Mutating a minibinder against an XRE family transcriptional regulator

The surface covered by the binder was a largely helical patch of a DNA-binding XRE family transcriptional regulator from Comamonadaceae. Aromatic side chains, including a histidine, a tryptophan and a phenylalanine, lay alongside a polar area bearing two arginines. All structures and effects on binding described here came from computation, not experiment.

Target sequence: MAHLKSIRERLGLSQAELGAVMGCVQGNITAYEREDKPRPVPHWRAAKVIAFARSRDLVLSFDHFYSDTPLPERAVAEAVAHG

Starting binder, 94 residues: SKITLEELKKELSKRLKKALKEQGLDISEKEIEEYIKKFTKNVNLEELEAIAKLLAKDKKEARKKLPEIVNEMIDDLVDDILSIIKKKLKKKSN

At the start, the binder's third helix laid Leu48, Ile51, Leu54 and Leu55 across the target's His43, Trp44 and Phe62. Its fourth helix brought Asp76, Asp79 and Asp80 to the area around the target's Arg39 and Arg45. Each trial mutated the best binder so far, called the working design, and was compared with it.

In trial 1, Glu47Met + Ile51Met + Leu54Tyr was predicted to lower affinity sharply. All lay in the third helix, where Glu47 had formed a salt bridge with target Lys48, and Ile51 and Leu54 had both touched target Phe62. No reliable binding pose emerged. Lost charge pairing or poorly fitting replacements could have been responsible.

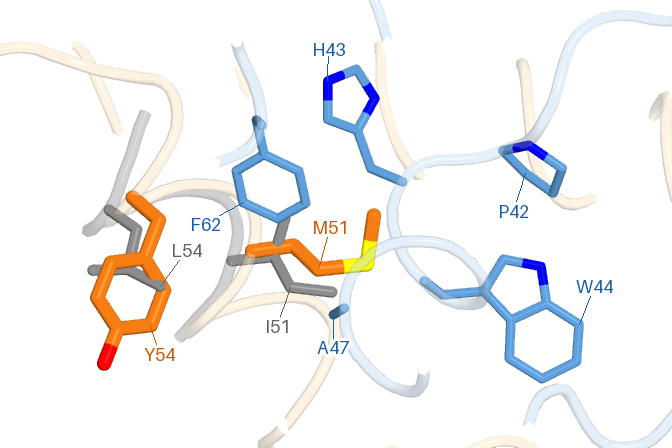
Ile51Met and Leu54Tyr overlaid on the earlier pose near target His43, Trp44 and Phe62, with old side chains gray, new ones orange and target residues blue. Each close-up shows one of several predicted models, with close polar atoms joined by dashes; the text goes by what most predictions agree on, which may be fewer bonds.

Per the model, Asn42Gln + Glu47Ala + Leu54Ile enhanced recognition of the target in trial 2. Asn42, in the second helix, had made no steady contact, whereas the longer glutamine reached target Trp44 and hydrogen-bonded to target Lys48. That may have offset the salt bridge given up by Ala47. Ile54 stayed against target Phe62. All three mutations entered the working design.

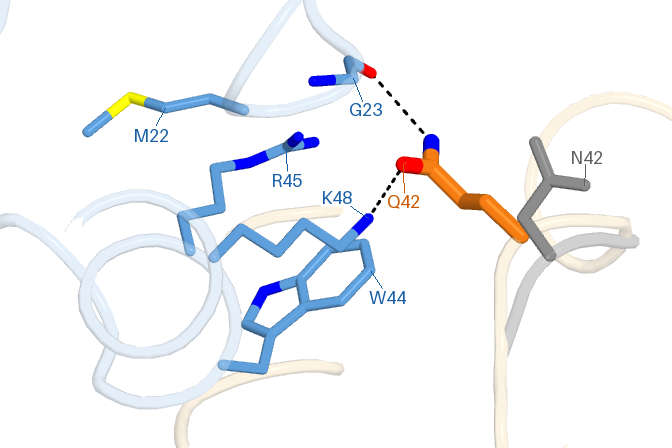
Asn42Gln near target Trp44, Arg45 and Lys48.

The Lys41Gly + Met73Ser variant of trial 3 was predicted to be less able to bind. Position 41 had no lasting contact either way, and Ser73, in the fourth helix, still touched target Trp44. The binder shifted, bringing its Asn44 and Ala47 to target His43 while its Ile51 left target Trp44 and its Leu55 left target His43. Glycine may also have loosened the second helix. Neither mutation was kept.

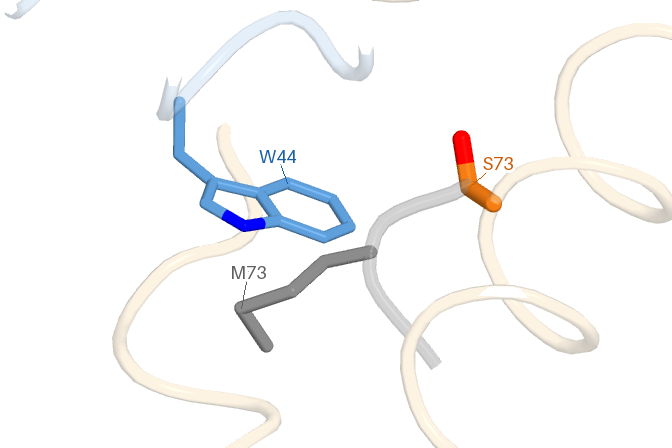
Met73Ser beside target Trp44.

Following Glu72Gln + Asp76Asn + Asp80Arg in trial 4, predicted binding was far weaker, and the binder could not be placed with confidence. Glu72 had hydrogen-bonded to target His43, and both aspartates had paired with target Arg39 and Arg45. Removing these acids and adding an arginine probably turned attraction into repulsion.

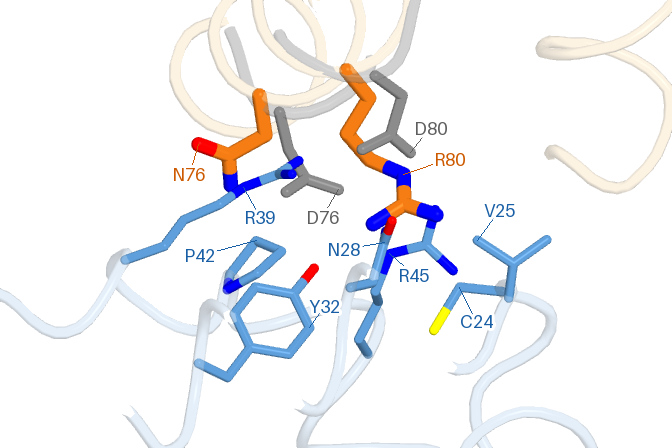
Asp76Asn and Asp80Arg overlaid on the earlier pose, facing target Tyr32, Arg39 and Arg45.

With Leu55Met + Ile69Val in trial 5, computed affinity decreased. Met55 preserved the leucine's contacts with target His43 and Phe62, but the shorter Val69, in the fourth helix, no longer reached target His43. That lost packing was a plausible cause in this pose, though the two mutations were not separated.

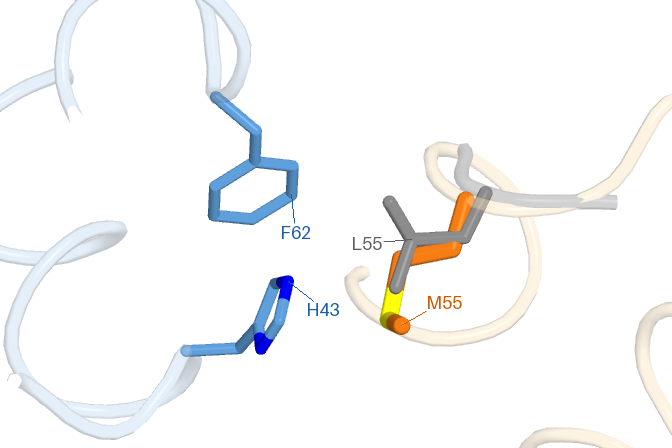
Leu55Met beside target His43 and Phe62.

In trial 6, Met73Ile + Asp80Leu severely impaired modelled recognition, leaving no dependable pose. Met73 had rested on target Trp44, while Asp80 had hydrogen-bonded to target Asn28 and paired with both arginines. Leucine could supply neither polar interaction, and the branched isoleucine may have fitted poorly against the tryptophan.

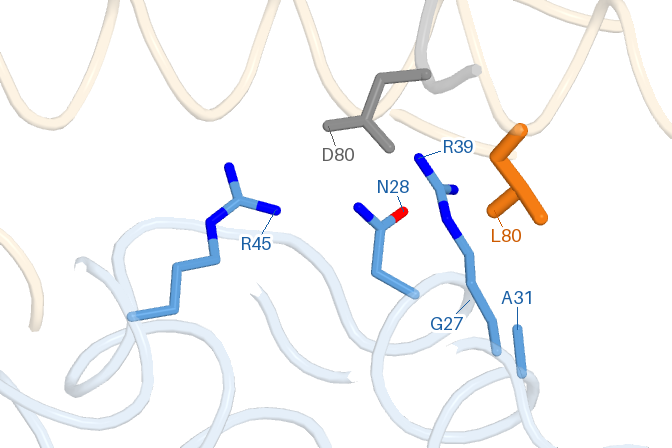
Asp80Leu near target Asn28, Arg39 and Arg45.

The Leu55Met + Met73Ser variant of trial 7 was predicted to bind better. The binder moved much as in trial 3: its Asn44 made a backbone hydrogen bond with target His43, and its Ala47 met target His43 and Phe62. Ser73 remained on target Trp44, while Met55 traded the leucine's partners for target Tyr66. Both mutations had lost in other pairings, so perhaps the small serine allowed a shift that the flexible methionine could accommodate. Both were carried forward.

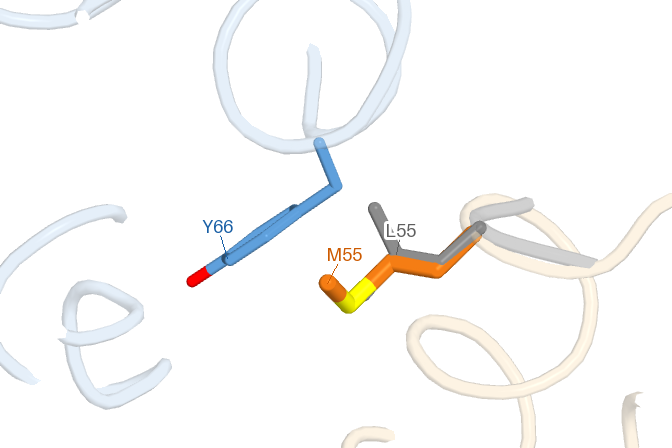
Leu55Met beside target Tyr66, with the old binder overlaid on the new pose.

After Ala47Val + Leu77Gln in trial 8, the target was expected to be bound far less well. No convincing complex was obtained. Ala47 had sat against target His43 and Phe62, where a branched side chain may have been awkward. Leu77, in the fourth helix, had covered target Trp44, and polar glutamine was probably a poorer partner for that ring.

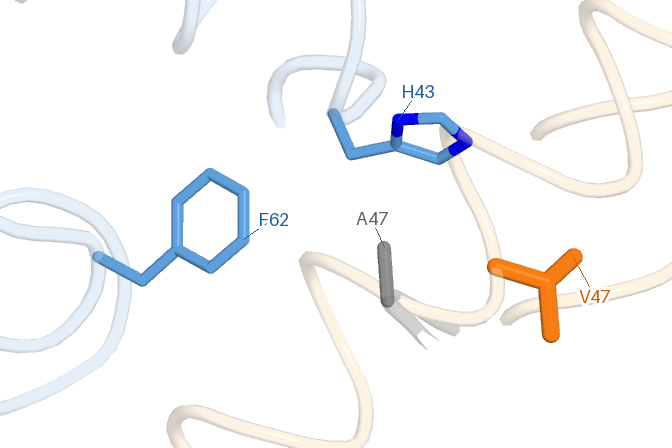
Ala47Val overlaid on the earlier pose beside target His43 and Phe62.

With Asp75Ser + Leu77Val in trial 9, predicted affinity fell steeply. Asp75 had only grazed target Arg39, but Leu77 had packed against target Trp44, and neither replacement held a contact. The pose moved, costing binder Ala47 its contact with target Phe62 and binder Asp76 its packing against target Tyr32. Together with trial 8, this suggested that position 77 needed both reach and nonpolar character.

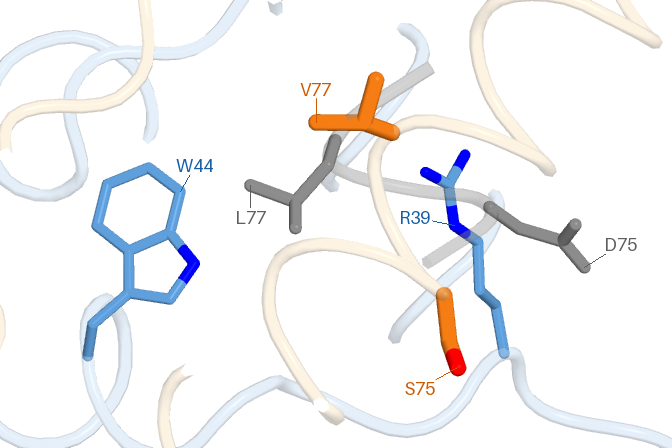
Leu77Val and Asp75Ser near target Trp44 and Arg39.

Per the model, Asn44Thr + Ile54Glu + Met55Lys greatly weakened recognition in trial 10, and the binder's placement became uncertain. Its loop residue Asn44 had made the backbone bond with target His43. Ile54 had lain against target Phe62, Asp63 and Tyr66, and Met55 against that same tyrosine. Charges were probably unwelcome on this aromatic surface, particularly an acid near the target's aspartate.

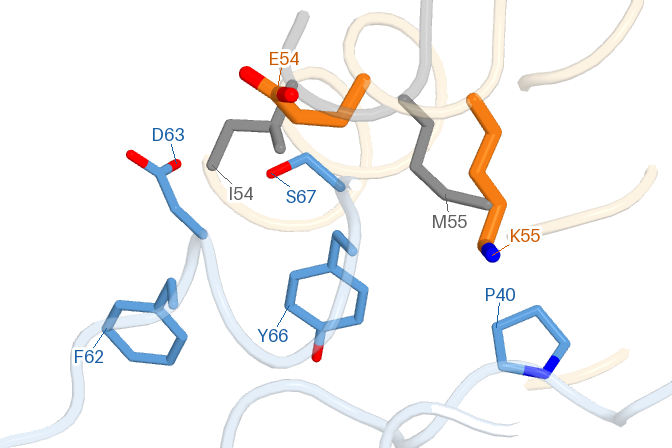
Ile54Glu and Met55Lys near target Phe62, Asp63 and Tyr66.

The Asn44Asp + Ala47Glu variant of trial 11 was computed to be less able to bind. Asp44 retained the backbone bond with target His43, and Glu47 still touched target His43 and Phe62, so the contacts did not explain the decline. One possibility was the cost of drawing charged groups partly out of water.

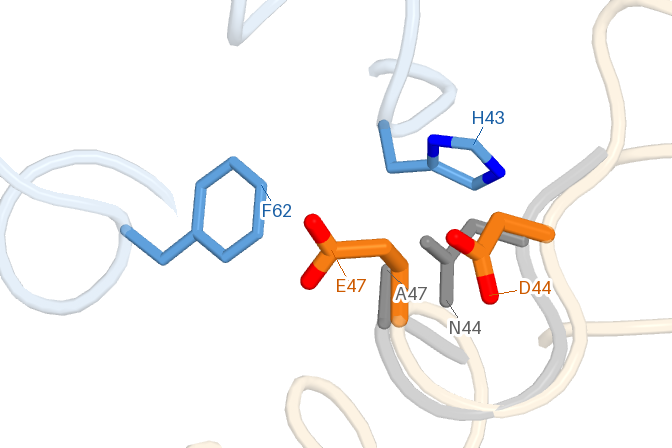
Ala47Glu and Asn44Asp near target His43 and Phe62.

Following Ile54Met + Asp76Met + Leu77Val in trial 12, modelled binding was much poorer, with no trustworthy pose. Asp76 had hydrogen-bonded to target Tyr32 and bridged target Arg39 and Arg45, neither of which methionine could do. However, the trial also shortened the side chain on target Trp44 and changed one on target Phe62, so the loss could not be assigned to the aspartate alone.

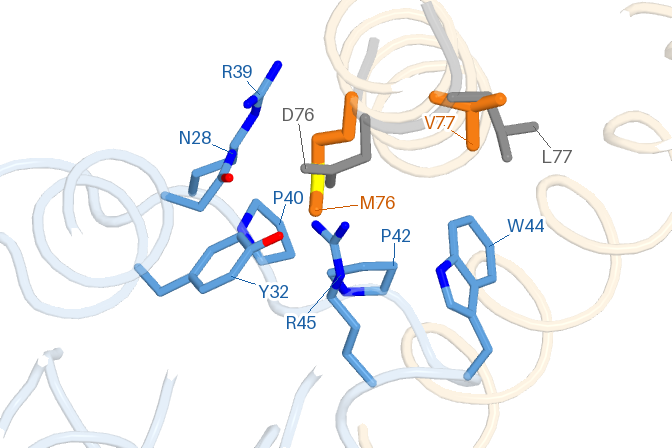
Asp76Met and Leu77Val overlaid on the earlier pose near target Tyr32, Arg39, Trp44 and Arg45.

With Gln42Val + Ile51Pro in trial 13, expected affinity dropped substantially. Val42 still touched target Trp44, as glutamine had. Ile51 had spanned target His43, Phe62 and Tyr66, but proline reached only the tyrosine, and binder Ala47 also lost the phenylalanine. Proline lacks the backbone amide hydrogen that a helix uses, so it may have distorted the third helix.

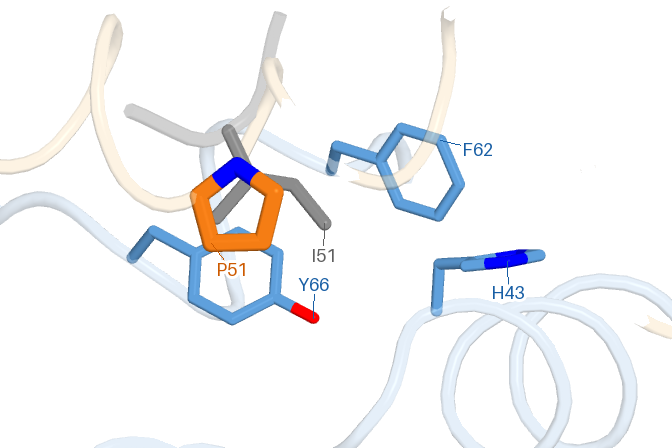
Ile51Pro near target His43, Phe62 and Tyr66.

In trial 14, Leu48Val + Glu72Val left predicted recognition about the same. Val48 only brushed target His43, which leucine had packed against. Val72 kept the glutamate's contact with target Pro40 but gave up its salt bridge to target Arg39. Neither lost interaction appeared essential in this pose, and the working design was unchanged.

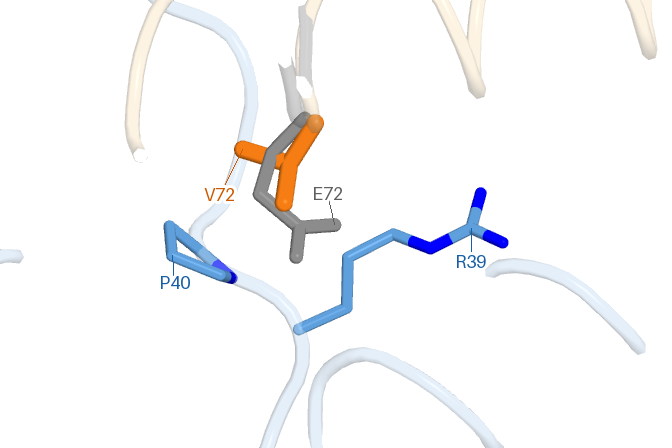
Glu72Val near target Arg39 and Pro40.

The Val43Ile + Ile54Asp variant of trial 15 was predicted to be far less able to bind. In the binder's loop, Ile43 made firmer contact with target Trp44 than valine had. Asp54 kept target Tyr66 but lost target Phe62 and placed a negative charge close to target Asp63. Binder Ala47 and Ile51 also left the phenylalanine, and binder Asp76 lost its hydrogen bond to target Tyr32. Repulsion and reduced aromatic packing were the likely causes.

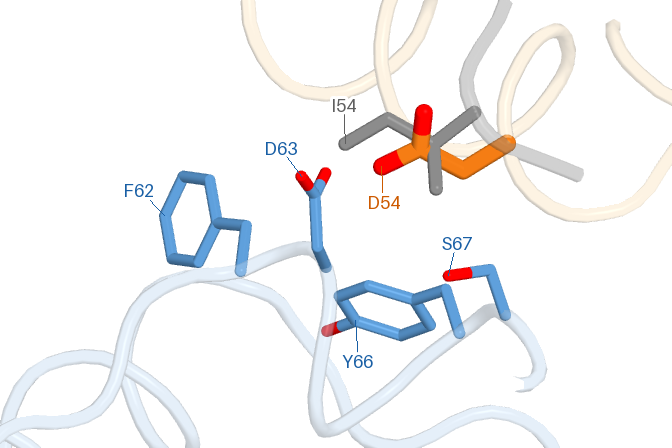
Ile54Asp near target Phe62, Asp63 and Tyr66.

After Ile69Val + Glu72Gly in trial 16, the target was predicted to be bound better. Both original residues had packed against target Pro40, which Val69 now scarcely reached. Gly72 gave up the salt bridge to target Arg39, and binder Ala47 lost target Phe62. These losses did not explain the gain, although smaller side chains may have eased crowding beside the target's loop. Both mutations joined the working design.

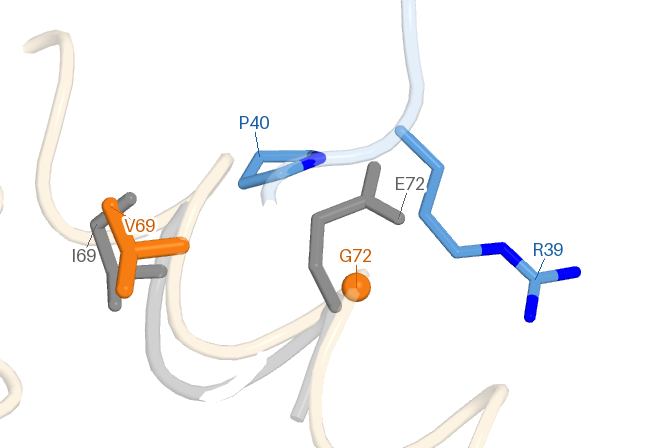
Glu72Gly and Ile69Val near target Arg39 and Pro40.

With Glu7Gly + Ile51Val in trial 17, computed affinity stayed about level. Position 7, in the first helix, had no steady contact before or after. Val51 lost target His43 but kept Phe62 and Tyr66, suggesting that a smaller branched residue could serve there. Neither mutation was adopted.

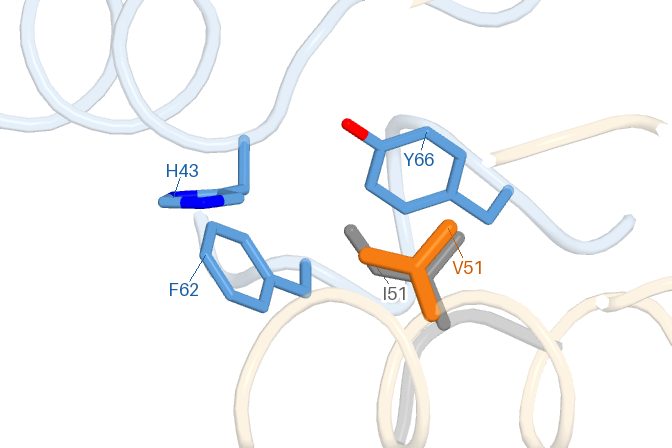
Ile51Val near target His43, Phe62 and Tyr66.

The best design overall came from trial 16 and carried Asn42Gln + Glu47Ala + Leu54Ile + Leu55Met + Ile69Val + Glu72Gly + Met73Ser. It had a confidently modelled interface and was predicted to bind far better than the starting binder.

Final sequence: SKITLEELKKELSKRLKKALKEQGLDISEKEIEEYIKKFTKQVNLEALEAIAKIMAKDKKEARKKLPEVVNGSIDDLVDDILSIIKKKLKKKSN

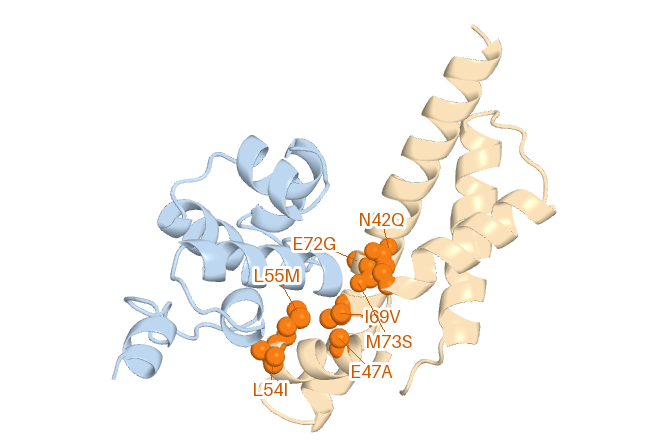
The final complex, with the target pale blue, the binder pale orange and side chains that differ from the start as orange spheres.

Taken together, the predictions favored nonpolar cover for the target's aromatic residues and acidic partners for its arginines, although every trial combined mutations and single positions could only be judged by inference. On the binder, Ile or Val at 51, Ile54 and Met55 suited the surface around target Phe62 and Tyr66. Ala47, Leu48 and a backbone hydrogen bond from Asn44 engaged target His43, while Leu77, Gln42 and the small Ser73 met target Trp44. Binder Asp76 linked target Tyr32, Arg39 and Arg45, supported by Asp79 on the first arginine and Asp80 on the second. In the final pose, small residues were favored at binder positions 69 and 72.

The predictions argued against removing the binder's acids at 76 and 80, shortening its Leu77 or making it polar, putting proline in its third helix, and placing charges against the aromatic patch, especially an acid at position 54 beside the target's Asp63.